The binder covers a largely helical surface, part hydrophobic and part charged, on a hemerythrin-like domain-containing protein from Actinomycetes. All structures and outcomes here are computed rather than measured, with each effect judged from a predicted interface.

Target sequence: MSTVDDITALILDDHAAFRRGFARLDDARDEQELLAIWEALALHLDIHAEAEEAILYPHLVKHGDDGEDETADAIGDHNKIRDAIAESKLHPVGSKPWWEAVGTARKENSEHLAEEEDEALPDFRRHASFDLRAELGQRWLTFYGEHKNGRDLPFRDKDPQGYVADHR

Starting nanobody (VHH): EVQLVESGGGVVQPGRSLRLSCAASGFNLDLYSMHWVRQAPGKGLEWIGNIQRFEIPDYNPSLKSLVTISRDDSTNTLYLQMNSLRAEDTAIYYCARGPHMNGDGPLAYWGKGTLVTVSS

Structure prediction before any mutation:
Amino acid sequence: MSTVDDITALILDDHAAFRRGFARLDDARDEQELLAIWEALALHLDIHAEAEEAILYPHLVKHGDDGEDETADAIGDHNKIRDAIAESKLHPVGSKPWWEAVGTARKENSEHLAEEEDEALPDFRRHASFDLRAELGQRWLTFYGEHKNGRDLPFRDKDPQGYVADHR
Amino acid sequence: EVQLVESGGGVVQPGRSLRLSCAASGFNLDLYSMHWVRQAPGKGLEWIGNIQRFEIPDYNPSLKSLVTISRDDSTNTLYLQMNSLRAEDTAIYYCARGPHMNGDGPLAYWGKGTLVTVSS
């Protein structure tokens, strides 16, 4: 069994990429580089949230020890991140309000990653066989291949309790 | 079967530019970290840089001003643009596939390389 196809490893790899992306913004030298880094990072954040909502969270809701609460919290976190990304697009790159929106996304994402890594992912691992982790990993890679630029994804807020009710 | 085939090498005069290609088959290159590495005669491997989805390319700091890595997902091809070539850029240039997208790990698949000779 290869860890390459394990959904938990793929998610953690994305989490590391987000941390690198925000750090690269700190080191960006001009507006053109800021825009390039942020556009790529923001798209990745949005697609990642949709992938978790399509692939991981349905299993967590049904089978996790605290899956409904963990998922409702995660959907709320994703909404805050999506909203901050949308807000950044309303302002000139590198401007004060642009940095405020990017900073909100960074803060909300950092808190979300900590909760997911400390709570939701361990809960998922307690209930998921290695075969399931590999199966969901393949779905994860297929999802990323199908949504390369996110054009088929709405990136809109979801009602946390409605989401949980729909997947119960 | 995973395959990587580099091309575009040859003899080039100092000061000129050259673009190398790496044709990938057996996988979608946009789902992996893709790297360029070179080896000058009698020297060890020198990492040039990488590109992966959702990130701008990352480069060896000593080469950053001289090289650009790009990809074309429609042709599944990786590129290395090199400018202002010098004799010390004479090397075999390899493309290599790293882990899925954002993973950290070894360069598990390599092409056979293409020779670039910078000479008058």
């Amino acid at each position: 069994m290869s860890t390459v196809d394990d959904i938990t490893a793929l998610i953690l790899d994305d989490h590391a990429a987000f941390r690198r992306g925000f750090a690269r913004l700190d080191d960006a030298r001009d507006e053109q580089e800021l825009l390039a880094i942020w556009e790529a990072l923001a798209l990745h954040l949005d697609i990642h949230a949709e992938a978790e909502e399509a692939i991981l969270y349905p299993h967590l809701v049904k089978h996790g020890d605290d899956g409904e609460d963990e998922t409702a919290d995660a959907i709320g976190d994703h909404n805050k991140i999506r909203d901050a990304i949308a807000e950044s697009k309303l302002h000139p790159v590198g401007s004060k309000p642009w940095w405020e929106a990017v900073g909100t996304a960074r803060k909300e994402n950092s808190e979300h990653l900590a909760e997911e890594e400390d709570e939701a992912l361990p809960d998922f691992r307690r209930h998921a066989s290695f075969d399931l982790r590999a199966e969901l990993g393949q779905r994860w890679l297929t999802f990323y291949g199908e949504h390369k630029n996110g054009r088929d994804l709405p990136f809109r807020d979801k009602d946390p309790q409605g989401y949980v009710a729909d997947h119960r | 079967e995973v395959q990587l085939v580099e091309s575009g090498g040859g003899v080039v005069q100092p000061g000129r530019s050259l673009r190398l290609s790496c044709a990938a088959s057996g996988f979608n290159l946009d789902l992996y970290s893709m790297h360029w590495v070179r080896q000058a005669p009698g020297k060890g491997l020198e990492w040039i840089g990488n590109i992966q989805r959702f990130e701008i390319p990352d480069y060896n700091p000593s080469l950053k001003s001289l090289v650009t890595i790009s990809r074309d997902d429609s042709t599944n091809t990786l590129y290395l643009q090199m400018n202002s070539l010098r004799a010390e850029d004479t090397a075999i240039y390899y493309c290599a596939r790293g882990p899925h997208m954002n993973g950290d790990g070894p360069l598990a698949y390599w092409g056979k390389g293409t020779l670039v000779t910078v000479s008058s």

Numbering is sequential along each chain. Initially, the binder's CDR1 (D30, L31) lies against target K148 and Y144. In CDR2 (positions 53 to 58 matter here), F54 rests on target L43, H44, I47 and Y144, while CDR3 (around positions 100 to 104) reaches target L10, D14 and L141. Each mutant is compared with its parent, the best design so far.

What do I56P and N102M do to the starting design?

Result: Predicted binding is improved, and this mutant becomes the parent. Binder M102 loses asparagine's hydrogen bond to target D14 but keeps D13 and A17 and reaches H44. P56 retains only packing against target R24, giving up a backbone hydrogen bond and contacts with E33, A36 and I37. Methionine's longer reach may outweigh these losses.

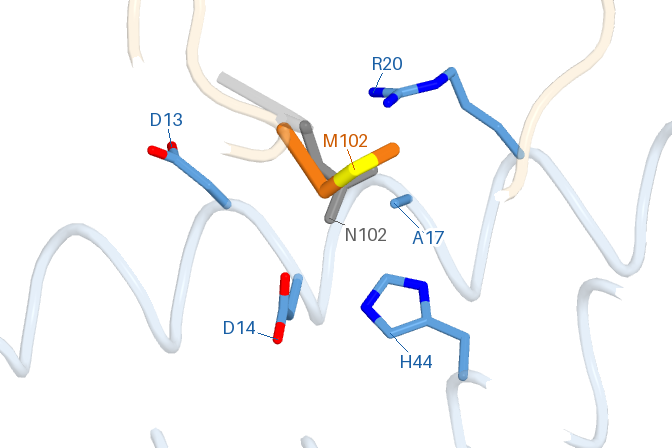
N102M, with the old side chain in gray, the new in orange and target residues, including D13, A17 and H44, in blue. Here and below, any dashes link polar atoms that lie close in one sampled model; the text counts only contacts that most of the models share.

How does the binder fare with D30Y, H100Y and M101W?

Result: It ranks far lower. Y30 forfeits a salt bridge to target K148, and W101 leaves target L141 and Y144 for D13. Although Y100 hydrogen-bonds to target D14 and W140, the binder shifts and its R53 loses its bonds to the target backbone. The larger rings may not fit the parent's orientation.

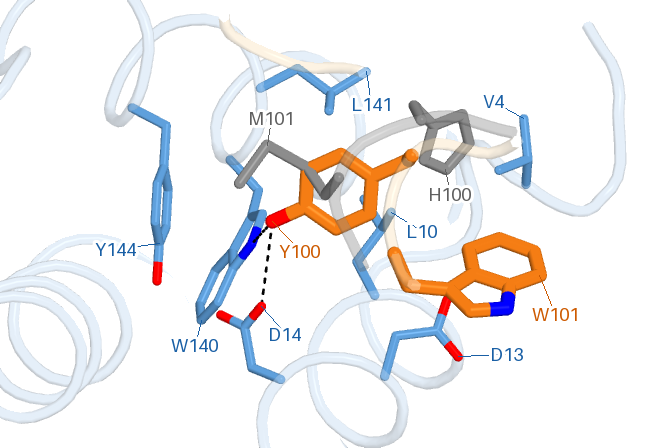
H100Y and M101W beside target D14, W140, L141 and Y144.

What follows from R53T with E55F?

Result: Predicted binding is much weaker. In the parent, R53 hydrogen-bonds to the backbone of target Y144, H147 and K148, and E55 forms salt bridges with target R20 and R24. Neither replacement preserves that charged chemistry, but the mutant cannot be placed reliably, so its contacts are unknown.

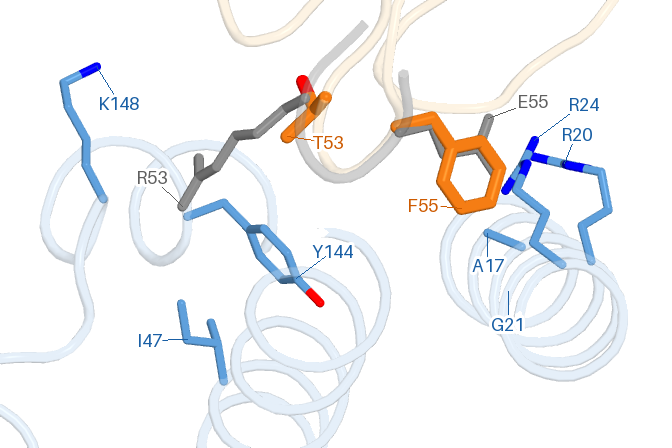
E55F and R53T laid onto the parent's pose, near target R20, R24, Y144 and K148.

What about R53S with P56Q?

Result: Predicted affinity is lower. S53 makes no lasting contact, probably being too short to replace arginine's bonds to the target backbone. Q56 only grazes target R24 and A36, whereas proline sits against R24.

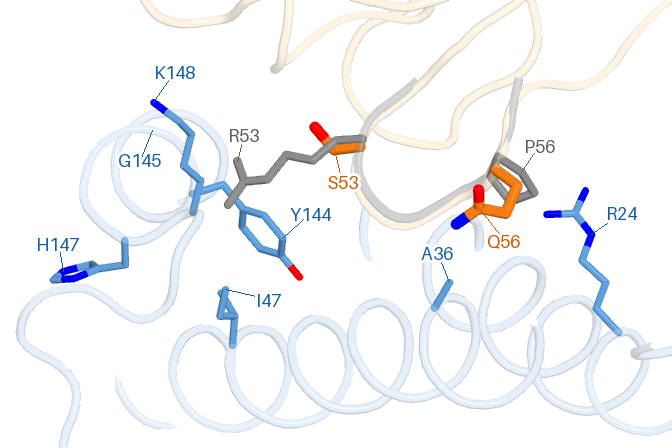
R53S and P56Q with target R24, A36, Y144 and K148.

How do R53L, E55Y and H100V act together?

Result: Predicted binding is stronger, and all three carry forward. Y55 trades the salt bridges for packing against target A40, L41 and H44, plus a hydrogen bond to H44. L53 loses arginine's hydrogen bonds but still touches target K148, which gains contacts with binder F54 and D73. V100 keeps target L141 and releases V4. Tyrosine plausibly suits its partly nonpolar patch, though its contribution is not isolated.

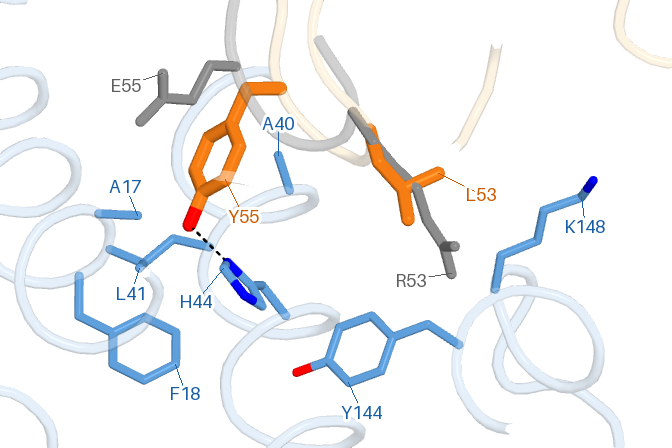
E55Y and R53L among target A40, L41, H44 and K148.

What happens with Y55E and M101P?

Result: Predicted binding is greatly reduced. E55 pairs with target R24 but abandons the tyrosine's patch. Of methionine's target partners, L10, L141 and Y144, P101 keeps only L141. One salt bridge seems a poor exchange for so much packing.

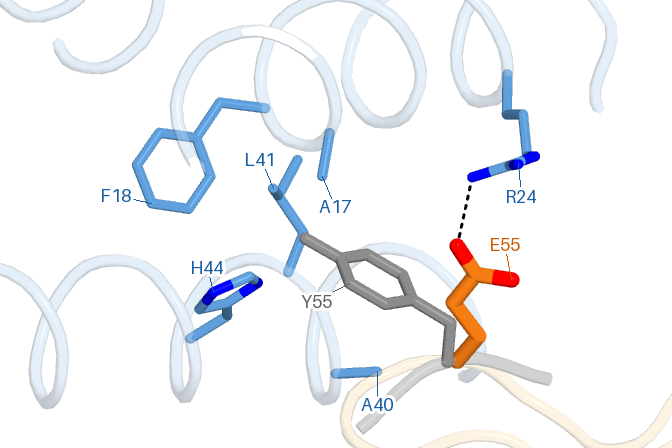
Y55E near target R24, A40, L41 and H44.

Where does a mutant carrying D58E, M101S and M102G rank?

Result: Far lower than the parent. E58 moves a salt bridge from target R24 to R20. S101 swaps hydrophobic contacts for a hydrogen bond to target D14, and G102 loses target D13, D14, A17 and H44. Removing both methionines is the likely cost.

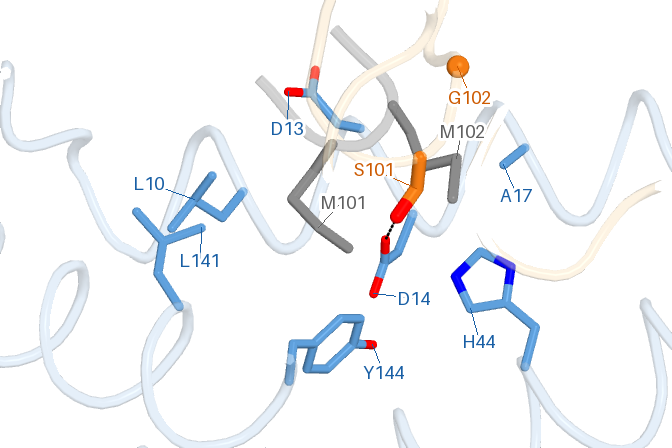
M101S and M102G with target D14, A17, H44, L141 and Y144.

What is the effect of Y55D, P56L and V100W?

Result: Predicted affinity is much lower, and no dependable bound arrangement emerges. The parent uses these positions to touch target H44, A36 and L141, respectively. Losing the tyrosine ring or adding bulk could be responsible, but there are no new contacts to check.

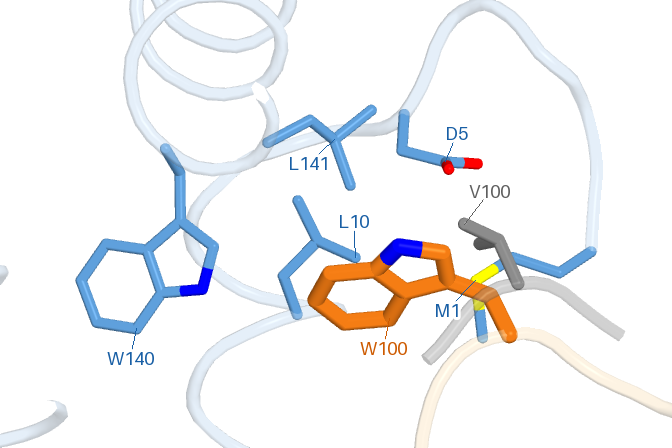
V100W beside target L10, W140 and L141.

How does the design respond to F54L, Y55P and G103K?

Result: It ranks far lower, with its placement uncertain. The parent's F54 and Y55 together cover target A40, L41, L43, H44, I47, Y144 and K148, while its G103 merely brushes target D13. Replacing both rings may strip out the center of the interface.

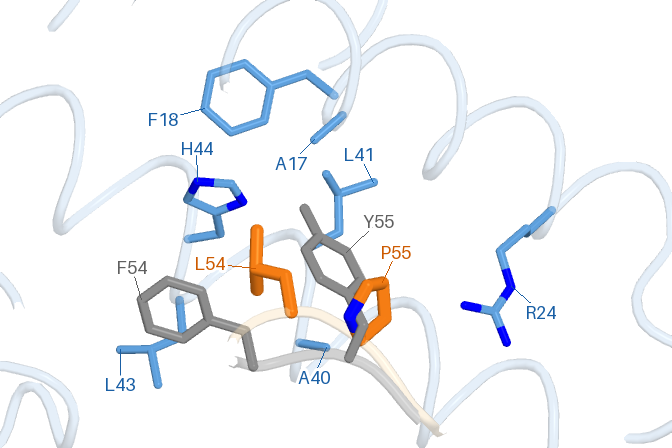
F54L and Y55P laid onto the parent's pose, near target A40, L41, L43 and H44.

What if Y55E, V100H and M102N restore three starting residues?

Result: Predicted binding is weaker. E55 regains salt bridges to target R20 and R24, and H100 adds target L10. However, binder positions 55 and 102 both let go of target H44, suggesting that packing around this histidine is worth more than the recovered contacts.

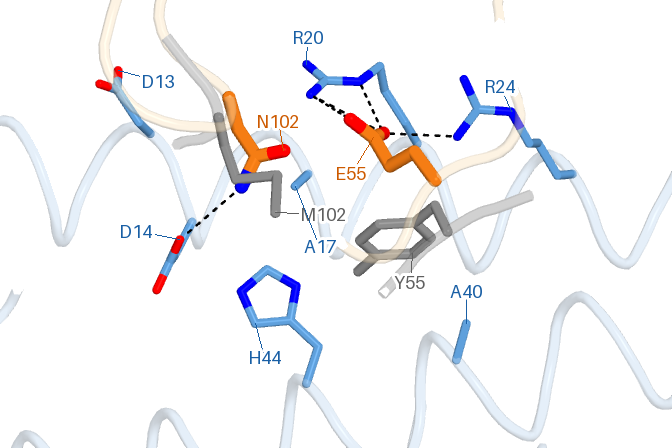
Y55E and M102N with target A17, R20, R24 and H44.

What comes of F54L, P57N and M102V?

Result: Predicted binding is sharply reduced. L54 keeps target L43 and H44 but loses A40, I47, Y144 and K148. V102 holds only target A17, and N57 loses proline's faint touch on target R24. The smaller hydrophobic side chains appear unable to span the same surface.

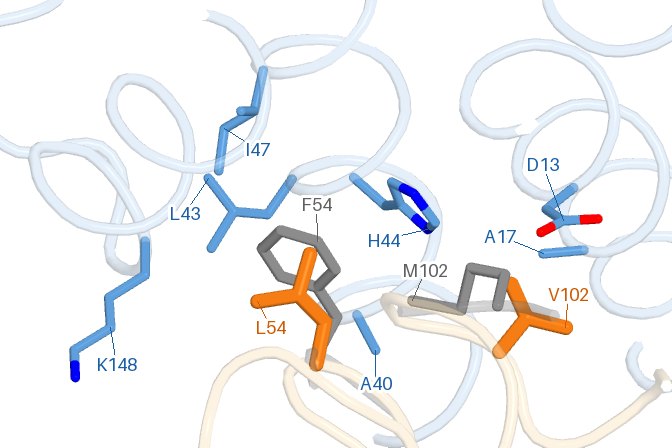
F54L and M102V among target A17, L43, H44 and I47.

How do Y55Q and G103R compare with the parent?

Result: Predicted binding is essentially unchanged, and the parent stays. Q55 leaves the tyrosine's patch to hydrogen-bond with target R24. R103, reaching much farther than glycine, forms a salt bridge with target D13, touches V4 and bonds to the backbone of T3. A gain at one site may offset a loss at the other.

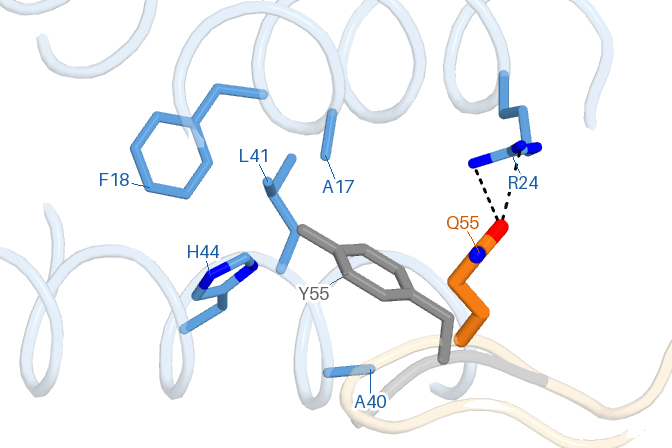
Y55Q near target R24, A40, L41 and H44.

What do V100Y and G103F bring?

Result: Predicted affinity is lower. Y100 adds packing and hydrogen bonds, the latter to target D14 and W140, and F103 meets target R24. Yet the binder moves, pulling its F54 off target Y144 and costing its Y55 the L41 contact and H44 hydrogen bond. The new contacts seem to come at the expense of the central ones.

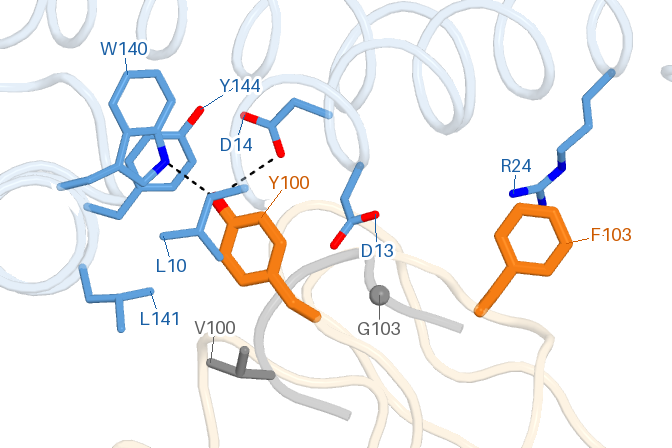
V100Y and G103F with target D14, R24, W140 and L141.

What happens when CDR1 takes D30G and L31M?

Result: Predicted affinity is higher, making this the new parent. G30 gives up a salt bridge to target K148, while M31 settles against target G145, which leucine only skims. Elsewhere, the backbones of binder P56 and P57 gain hydrogen bonds to target R24, P56 meets target I37, and binder V100 leaves target L141. A subtle reseating of CDR2 may explain the gain.

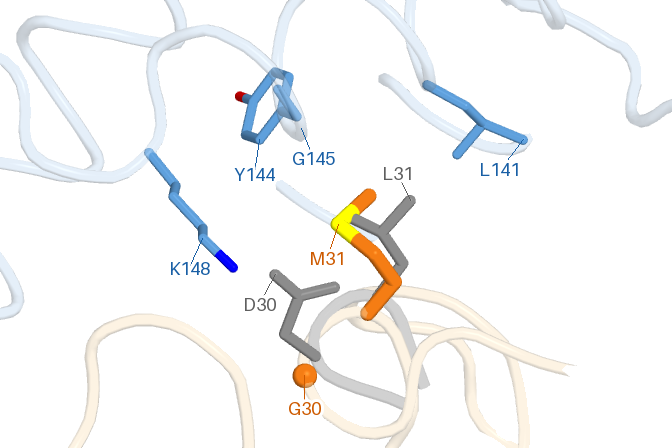
L31M and D30G beside target Y144, G145 and K148.

How does L53V with P57L fare?

Result: Predicted binding is far weaker, and the mutant has no trustworthy position on the target. In the parent, L53 leans on target K148 and the P57 backbone bonds to target R24. Leucine's reach or proline's rigidity may matter, but the contacts cannot settle this.

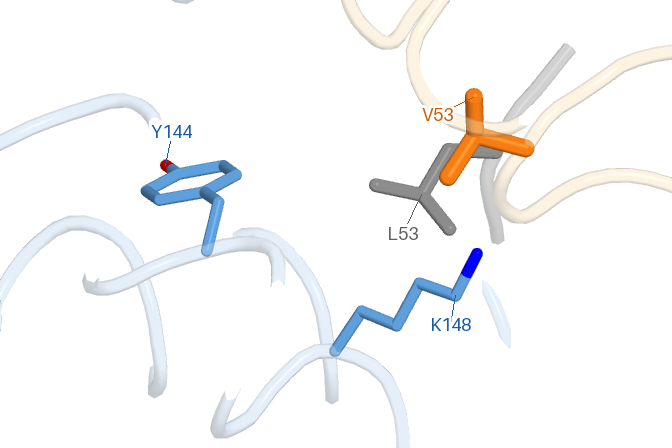
L53V next to target Y144 and K148.

What is the outcome of F54H with D104I?

Result: This mutant ranks much lower, without a reliable bound structure. The parent's D104 hardly meets target D13, whereas its F54 nestles among target L43, H44, I47, Y144 and K148. Histidine may be too polar there, although D104I could also contribute.

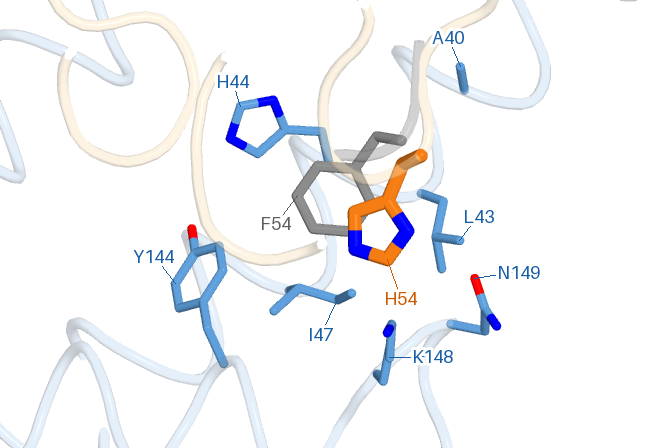
F54H among target L43, H44, I47 and Y144.

What does Y55E do alongside M101A?

Result: Predicted affinity is far lower. E55 exchanges tyrosine's packing for salt bridges to target R20 and R24, and binder P56 and P57 lose their bonds to R24. A101 loses target Y144 and scarcely reaches L141. The earlier Y55E mutant that keeps M101 suffers less, hinting that this methionine matters, though the backgrounds differ.

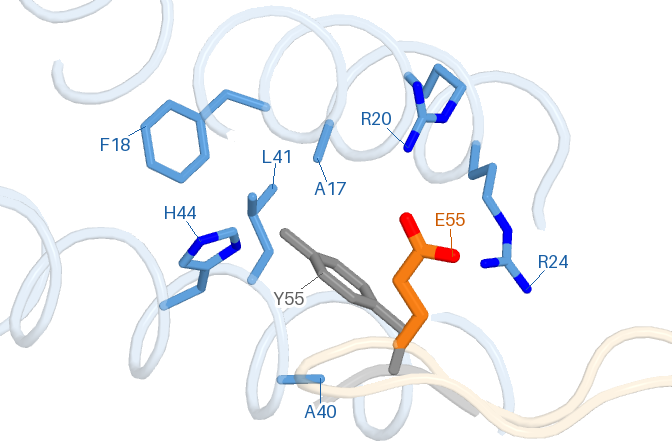
Y55E with target R20, R24, A40 and H44.

The best design overall carries D30G, L31M, R53L, E55Y, I56P, H100V and N102M. It ranks far higher than the start, and its interface is confidently predicted.

Final sequence: EVQLVESGGGVVQPGRSLRLSCAASGFNLGMYSMHWVRQAPGKGLEWIGNIQLFYPPDYNPSLKSLVTISRDDSTNTLYLQMNSLRAEDTAIYYCARGPVMMGDGPLAYWGKGTLVTVSS

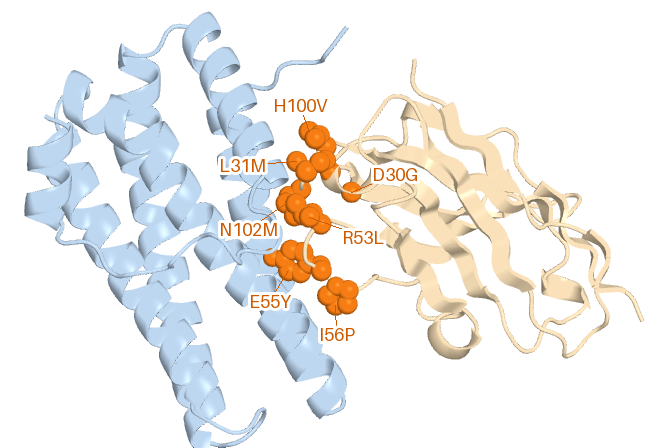
The whole final complex, with the target pale blue, the binder pale orange and side chains that differ from the start as orange spheres.

Because every mutant combines substitutions, individual preferences are inferences. The predictions favor broad packing around target H44 and Y144: phenylalanine at binder position 54, tyrosine at 55, and long, flexible methionines at 101 and 102. Glutamine at 55 is tolerated alongside arginine at 103.

Around this core, they favor binder G30 with M31 against target G145, prolines at 56 and 57 whose backbones bond to target R24, and binder L53 against target K148. Framework residues K64 and D73 add salt bridges to target E33 and K148, respectively, though K64 also lies near the like-charged target R29.

The predictions argue against replacing binder F54, shortening either CDR3 methionine, putting tyrosine or tryptophan at 100, or returning an acid to 55. On this surface, extra salt bridges and hydrogen bonds seldom make up for lost packing.